A nanobody against a bacterial Nif3-like protein

The target was a bacterial Nif3-like dinuclear metal center hexameric protein, possibly just one domain of it. Its site was mostly helical, with nonpolar side chains lying beside charged ones.

Target sequence: MSNVQQLLEQYVKAVRFPDVSGFEILELLDIRSSLALRESELDEAQQAQLEEADSLFLHHIPLLYERISTLGPLSELRRRAAVPCSHWWWYLEKLVLREPIKG

Starting nanobody: QVQLQESGGGVVGPGGSLRLACAFSGRTRDILVMAWFRQTPGEERDFVAAINWSGDSTSYGDFVEGRFTITRDNAKNTVNLQMNFLKPEDTADYYCAALVLPRYSRITTYWGQGTQVTVSS

Structure prediction before any mutation:
Amino acid sequence: MSNVQQLLEQYVKAVRFPDVSGFEILELLDIRSSLALRESELDEAQQAQLEEADSLFLHHIPLLYERISTLGPLSELRRRAAVPCSHWWWYLEKLVLREPIKG
Amino acid sequence: QVQLQESGGGVVGPGGSLRLACAFSGRTRDILVMAWFRQTPGEERDFVAAINWSGDSTSYGDFVEGRFTITRDNAKNTVNLQMNFLKPEDTADYYCAALVLPRYSRITTYWGQGTQVTVSS
């Protein structure tokens, strides 16, 4: 089994079972970043799996953000990990929808 | 390379206390998060507690219910888990883990060998 297939399987499992610790969610973000660096290695079926998994990721953003925030401000974690700005999954605080609180 | 070694496990009666220590060494300046997990045979690892790199943010698994406290001791290069009011269901192998930023900006997870905690009824 190829290394990229193992990463994809890890990512798919993680987004299907997202009720985990912030520690594990940080690992998830790194796995997705590793997949992004190797996206050209994915065949058509694997790319479809990645797209489906990304949709599940987006559906779970409020939970993922809540849990990873227990580790500290996500912006500081991004800076320490030196992640590219194109890695949108690291920007959970910007993806979370917020309703204004009426006065 | 980061090396982790747990200690402090043992046998205790219900309601008792234990203090686990995880000594970390090697290229430790890049550690982002330290954590404790536990595992019983045939089960997946359960998250117990985590502490961030600065030591000012902590989190705990739901089952902890305020009974455990994770702390970092910079003088000894240890992460400690104070476990109070222990129950038989806390019986498990306890593992220390570290998320480390590798030289090329890829996070790597390191695990210790485990220390057994047994809470006898």

Numbering runs sequentially along each chain, not by an antibody scheme. All structures and effects on binding here were computed, not measured.

At the start, the target's Phe23 lay against the nanobody's Val33, Ala35, Phe37, Ala97, Leu99 and Thr109. CDR2 met the target's Thr70, Leu71 and Arg80, while CDR3 reached Leu26, Glu27, Asp30, Ser34 and Ala81. Each trial made one or more swaps in the template, meaning the best design up to that point.

1. N52L/L101D gave a predicted loss. In CDR2, Asn52 had rested on the target's Leu71 and hydrogen-bonded to its backbone. Leucine, with no polar side-chain group, gave up both contacts and met the target's Leu77 instead, although the binder's Ser57 picked up a bond to Leu71. In CDR3, Asp101 still touched the target's Ala81, but put a charge beside a methyl group. Either swap could have been responsible, and neither was kept.

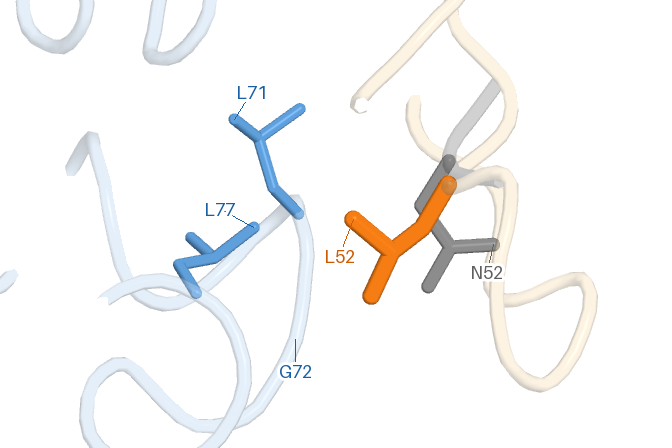
N52L near the target's Leu71, Gly72 and Leu77, with the old side chain gray, the new one orange and target residues blue. In every panel, a dashed line is a polar contact in that particular model; only those that persist from model to model count as bonds in the text.

2. A35S/W53Q brought a large predicted loss. Ala35 in CDR1 had sat against the target's Phe23, and Trp53 in CDR2 against its Arg80. Both swaps put polar groups where nonpolar surface had been, but the variant could not be placed reliably on the target, so its contacts were unknown. The template stayed.

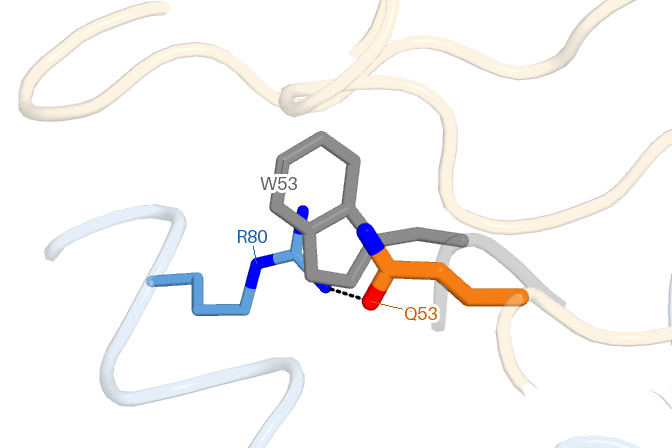
W53Q with the target's Arg80.

3. Y104P produced a predicted gain and became the template. Neither tyrosine nor proline held a lasting target contact at this CDR3 position, though the binder's Ser57 now leaned on the target's Leu71. The contacts did not really explain the gain. Proline restricts the backbone and may have favored a useful loop shape.

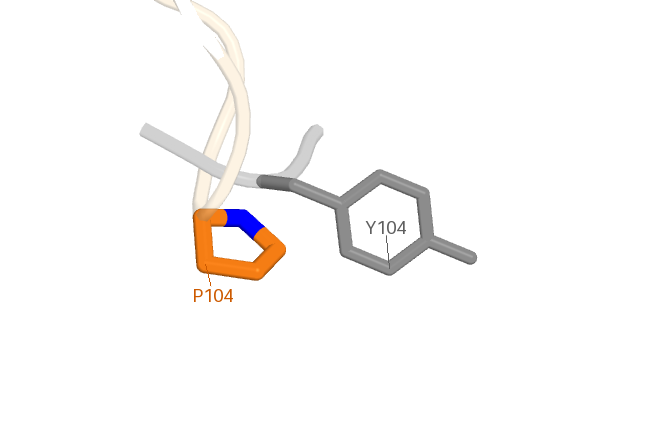
Y104P, with no target residue close enough to draw.

4. R103S left predicted binding essentially unchanged. Arg103 in CDR3 had only grazed the target's Arg80, and serine made no consistent contact. The long, charged side chain apparently contributed little, and the swap was not adopted.

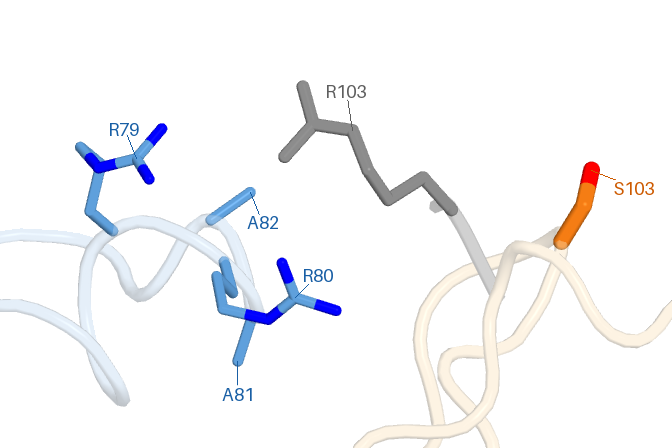
R103S near the target's Arg79, Arg80, Ala81 and Ala82.

5. With W53P/S57G came a predicted loss. In the template, Trp53 lay across the target's Glu76, Leu77 and Arg80, whereas proline scarcely reached Arg80. Gly57, also in CDR2, only brushed the target's Thr70 and Leu71, where serine had sat firmly on Leu71. A broad ring can cover both a leucine and the stem of an arginine, so its removal was a plausible cause, though the pair could not establish that. Both swaps were dropped.

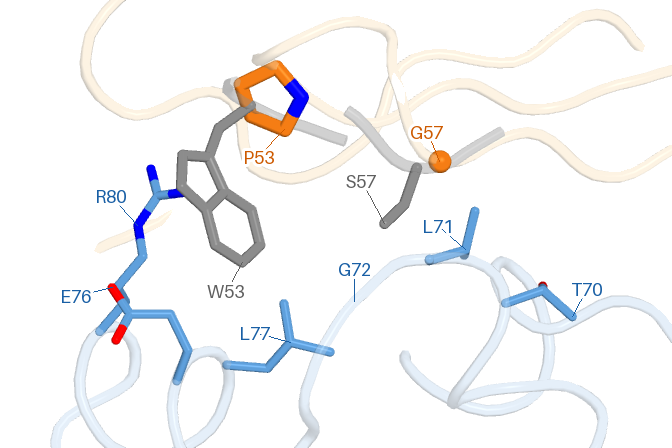
W53P/S57G with the target's Thr70, Leu71, Glu76, Leu77 and Arg80.

6. L32P/L101Y led to a large predicted loss and was discarded. Leu32 in CDR1 had nestled against the target's Leu26, Leu77 and Arg80, and proline kept only faint contact with the latter two. Tyr101 retained contact with the target's Arg80 and Ala81 and added a hydrogen bond to the Leu77 backbone. Meanwhile, the binder's Asn52 lost its bond to Leu71, and Trp53 came away from Glu76 and Leu77. The new bonding, which also linked the binder's Ser105 to Ala81, seemed unable to offset this loosening.

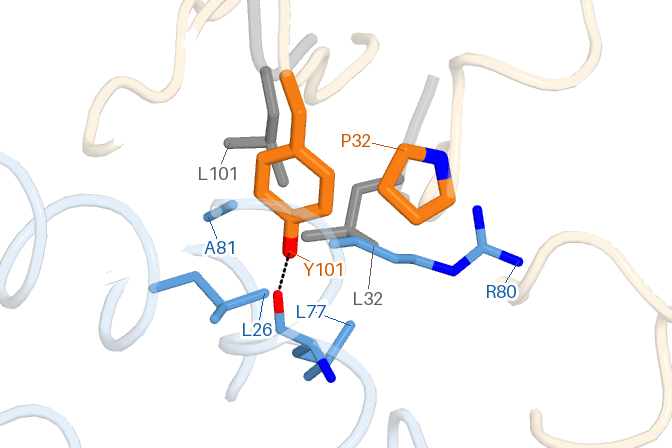
L32P/L101Y with the target's Leu26, Leu77, Arg80 and Ala81.

7. For P102R/S105G, the result was a predicted gain, and both CDR3 swaps entered the template. Position 102 had no stable target contact before or after. Ser105 had none either, but Gly105 formed backbone-to-backbone hydrogen bonds with the target's Ala81 and Ala82. Glycine can adopt angles that other residues resist, which may have let the chains meet, although removing the nearby proline could also have helped.

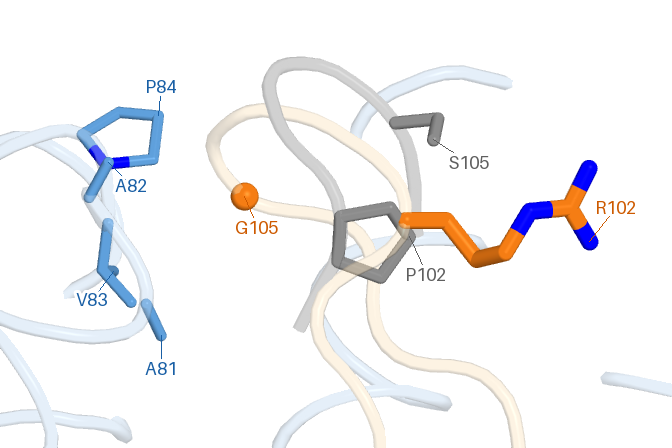
P102R/S105G near the target's Ala81, Ala82, Val83 and Pro84, with the old binder laid onto the new pose.

8. T58Q made no appreciable predicted difference. Threonine and glutamine both just skimmed the target's Thr70, so a longer polar side chain found nothing more to hold at this edge of CDR2. The template kept threonine.

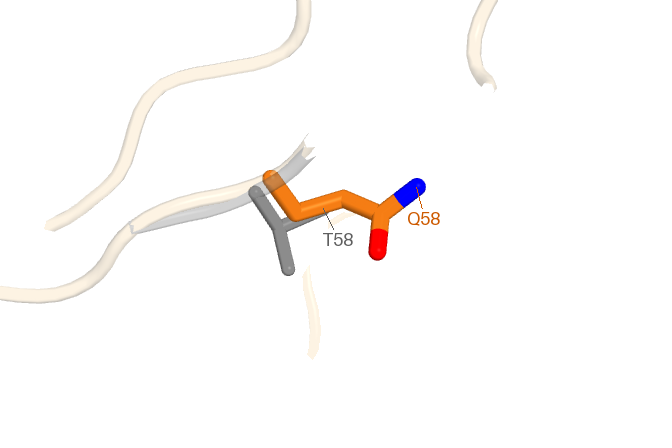
T58Q, with no target residue within drawing range.

9. A large predicted loss followed A97F/I107Y, and the template stood. In CDR3, Ala97 had fitted against the target's Phe23, while Ile107 contacted Leu26, Asp30 and Trp90 and bonded to Asp30 through its backbone. No trustworthy pose emerged for the variant. Aromatic rings may have been too bulky at one or both of these close-fitting positions.

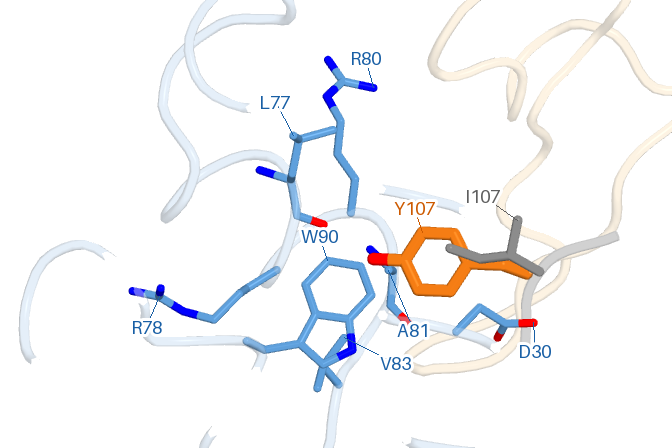
I107Y near the target's Asp30, Leu77, Ala81 and Trp90, with the variant laid onto the earlier design's pose.

10. T109A was predicted to be about neutral and was not retained. Thr109 in CDR3 had touched the target's Phe23 and hydrogen-bonded to Glu27, while alanine hardly reached Glu27. The salt bridge from framework Glu44 to the target's Lys13 also disappeared. These polar contacts were evidently dispensable here, perhaps because water competes well for such groups.

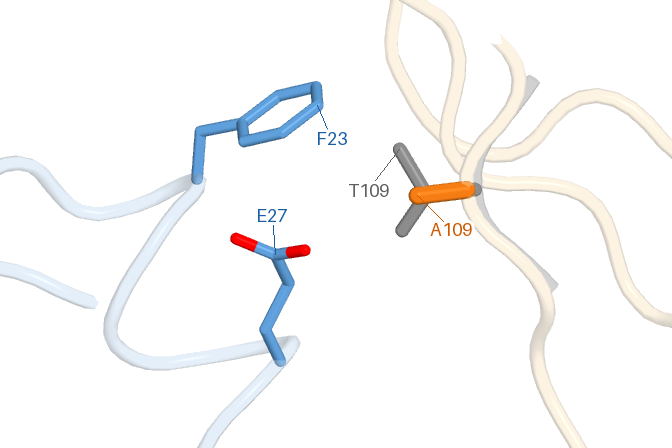
T109A with the target's Phe23 and Glu27.

11. I107T/T109I resulted in a large predicted loss. Thr107 kept the backbone bond to the target's Asp30 and added a side-chain bond, but lacked isoleucine's contact with Leu26 and Trp90. Ile109 pressed on the target's Phe23 and Glu27 without threonine's hydrogen bond, which trial 10 had suggested mattered little. A hydroxyl near a greasy patch, or extra hydrocarbon against a carboxylate, may have been the problem. Neither swap went forward.

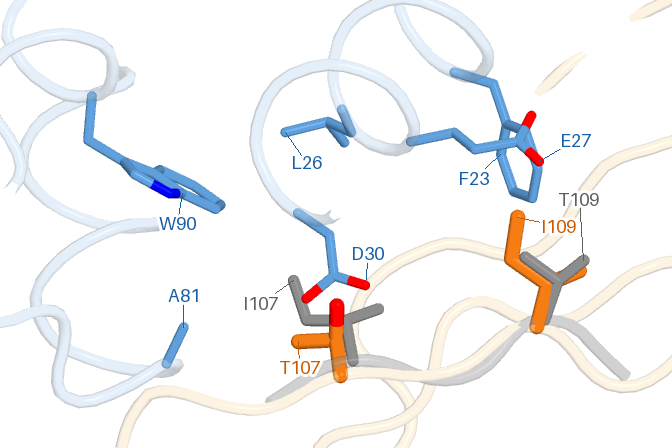
I107T/T109I with the target's Phe23, Leu26, Glu27, Asp30 and Trp90.

12. N52H/T58S registered a predicted loss and was set aside. His52 stayed against the target's Leu71, but exchanged the bond to its backbone for one to Glu76. Ser58, like threonine, was only marginally in touch with the target's Thr70, and the binder's Ile107 lost contact with Trp90. As in trial 1, the loss accompanied removal of the Asn52 bond, suggesting that it helped position CDR2.

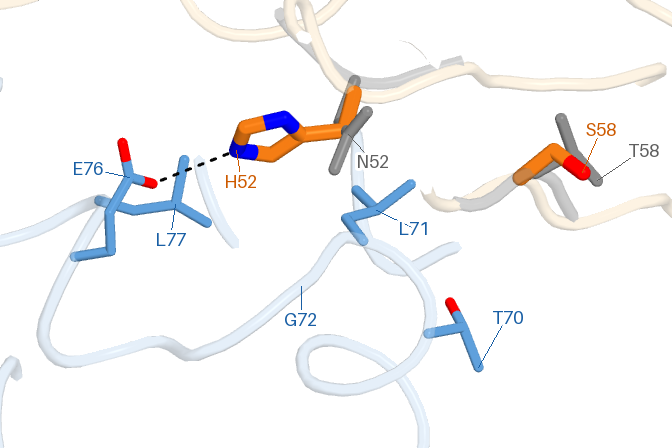
N52H/T58S with the target's Thr70, Leu71, Gly72, Glu76 and Leu77.

13. Predicted binding held about level with I107V, so isoleucine stayed. The shorter valine retained its contact and backbone bond with the target's Asp30 but no longer reached Leu26 or Trp90, while the binder's Arg106 settled against Ser34. Since valine and threonine are similar in size, reduced reach alone probably did not explain trial 11.

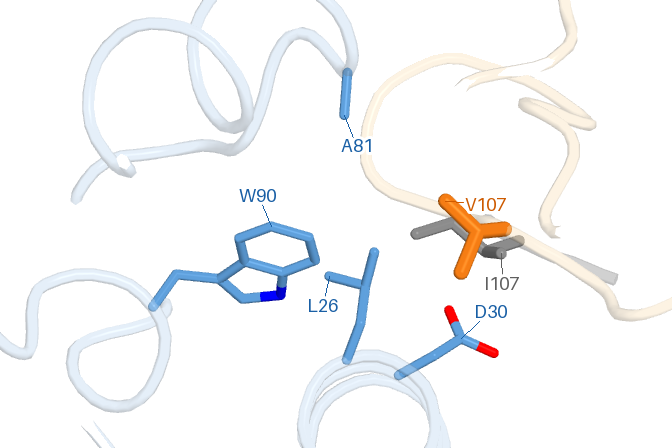
I107V with the target's Leu26, Asp30, Ala81 and Trp90.

14. L101P/I107L yielded a predicted gain and became the template. Pro101 still met the target's Ala81, and Leu107 preserved isoleucine's contacts with Leu26, Asp30 and Trp90. The differences lay nearby in CDR3: Pro104 now rested on the target's Ala82, the Gly105 backbone bonded to Ser33, and Arg106 lay against Ser34. The binder's Ser59 and Leu99 gave up contact with Thr70 and Glu27, respectively. A stiffer backbone and differently branched side chain may together have seated the loop better.

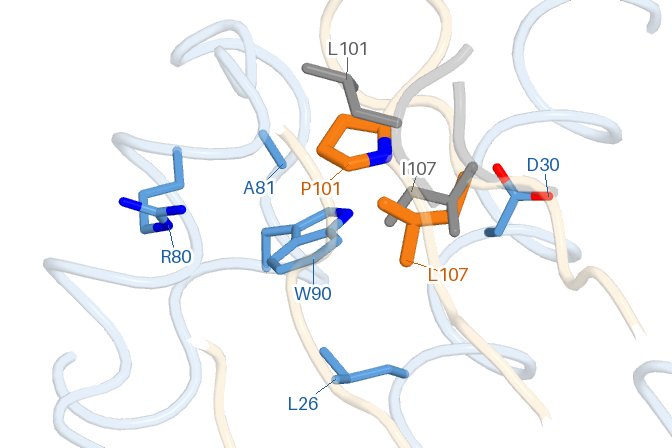
L101P/I107L with the target's Leu26, Asp30, Arg80, Ala81 and Trp90.

15. L32Q/T109Y incurred a large predicted loss and was not kept. Leu32 had lain against the target's Leu77 and Arg80, and Thr109 against Phe23 with a bond to Glu27. The variant's placement was too uncertain to read contacts from. Added polarity at 32 or added bulk at 109 could each have disturbed the fit.

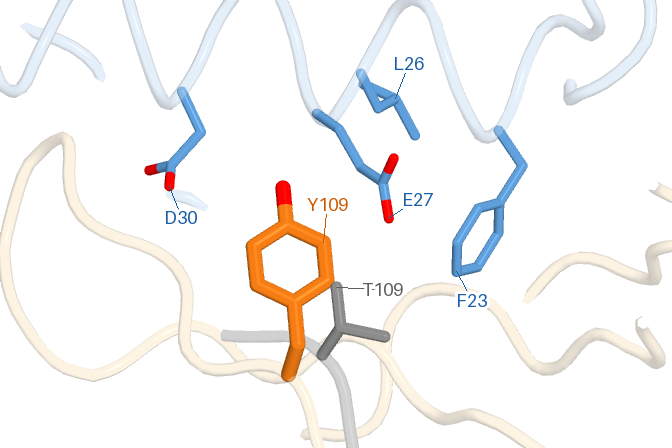
T109Y with the target's Phe23, Leu26, Glu27 and Asp30.

16. T58S on its own had almost no predicted effect, leaving the template unchanged. Both side chains made only glancing contact with the target's Thr70. This pointed to N52H as the likelier source of the loss in trial 12, although the template had since changed.

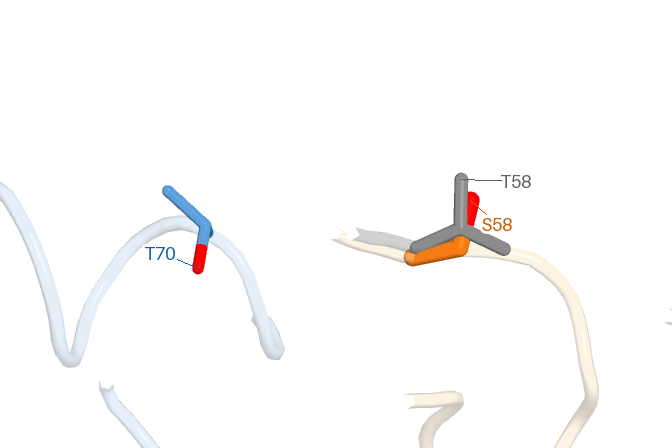
T58S with the target's Thr70.

17. R103K came out roughly even in predicted binding, and arginine remained. Lysine kept the positive charge and the same faint contact with the target's Ala81. Together with trial 4, this suggested that the target asked little of this side chain.

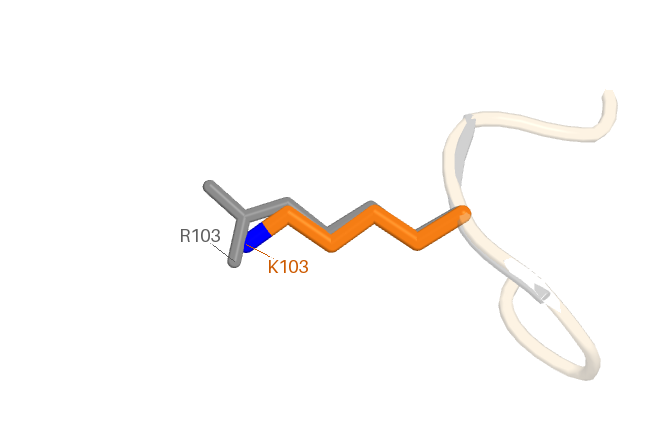
R103K, with no target residue near enough to show.

18. S57G alone gave neither a clear predicted gain nor a loss, and was not adopted. Serine's contact with the target's Leu71 dwindled to a light touch on Thr70 and Leu71, at little apparent cost. That made W53P the more probable cause of the loss in trial 5, albeit in an earlier template.

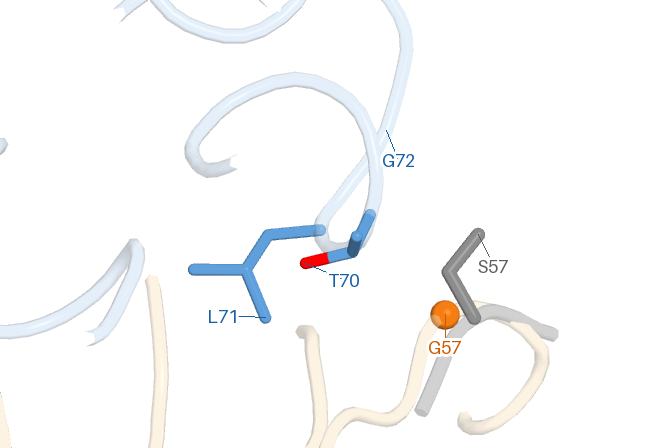
S57G with the target's Thr70, Leu71 and Gly72.

The best design overall came from trial 14 and carried L101P/P102R/Y104P/S105G/I107L, all in CDR3. It had a confidently modelled interface and a large predicted gain over the start.

Final nanobody: QVQLQESGGGVVGPGGSLRLACAFSGRTRDILVMAWFRQTPGEERDFVAAINWSGDSTSYGDFVEGRFTITRDNAKNTVNLQMNFLKPEDTADYYCAALVPRRPGRLTTYWGQGTQVTVSS

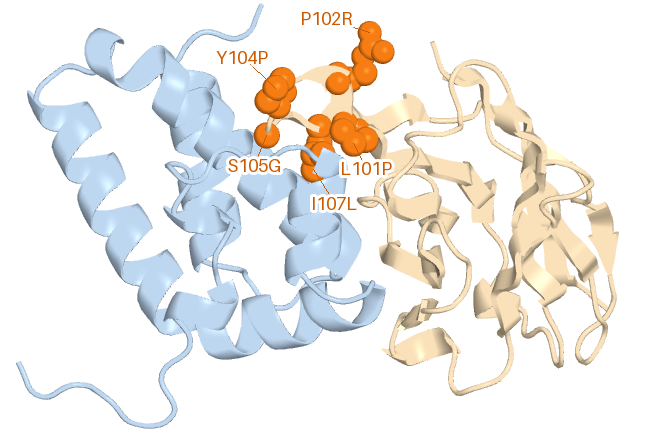
The whole final complex, with the target pale blue, the binder pale orange and side chains that differ from the start as orange spheres.

So what did this target want? The predictions favored a nonpolar surface around its Phe23, supplied by the binder's Val33, Ala35, Phe37, Ala97 and Leu99. They favored Leu32 and the broad ring of Trp53 against the target's Leu77 and Arg80, with Asn52 bonding to the Leu71 backbone. In CDR3, they favored prolines at 101 and 104, glycine at 105 beside the target's Ala81 and Ala82, and an aliphatic residue at 107 facing Leu26 and Trp90. Arg106, paired with the target's Asp30, was retained throughout but never tested.

Binder positions 57, 58 and 103 tolerated the single swaps tried, and 109 accepted alanine. The predictions argued against replacing Leu32, Asn52 or Trp53, adding polarity at 35 or 107, and adding bulk at 97, 107 or 109, though each warning came from paired swaps. Extra hydrogen bonds did not rescue designs that gave up established contacts, and the predicted gains came with changes likely to shape CDR3 while preserving its nonpolar fit.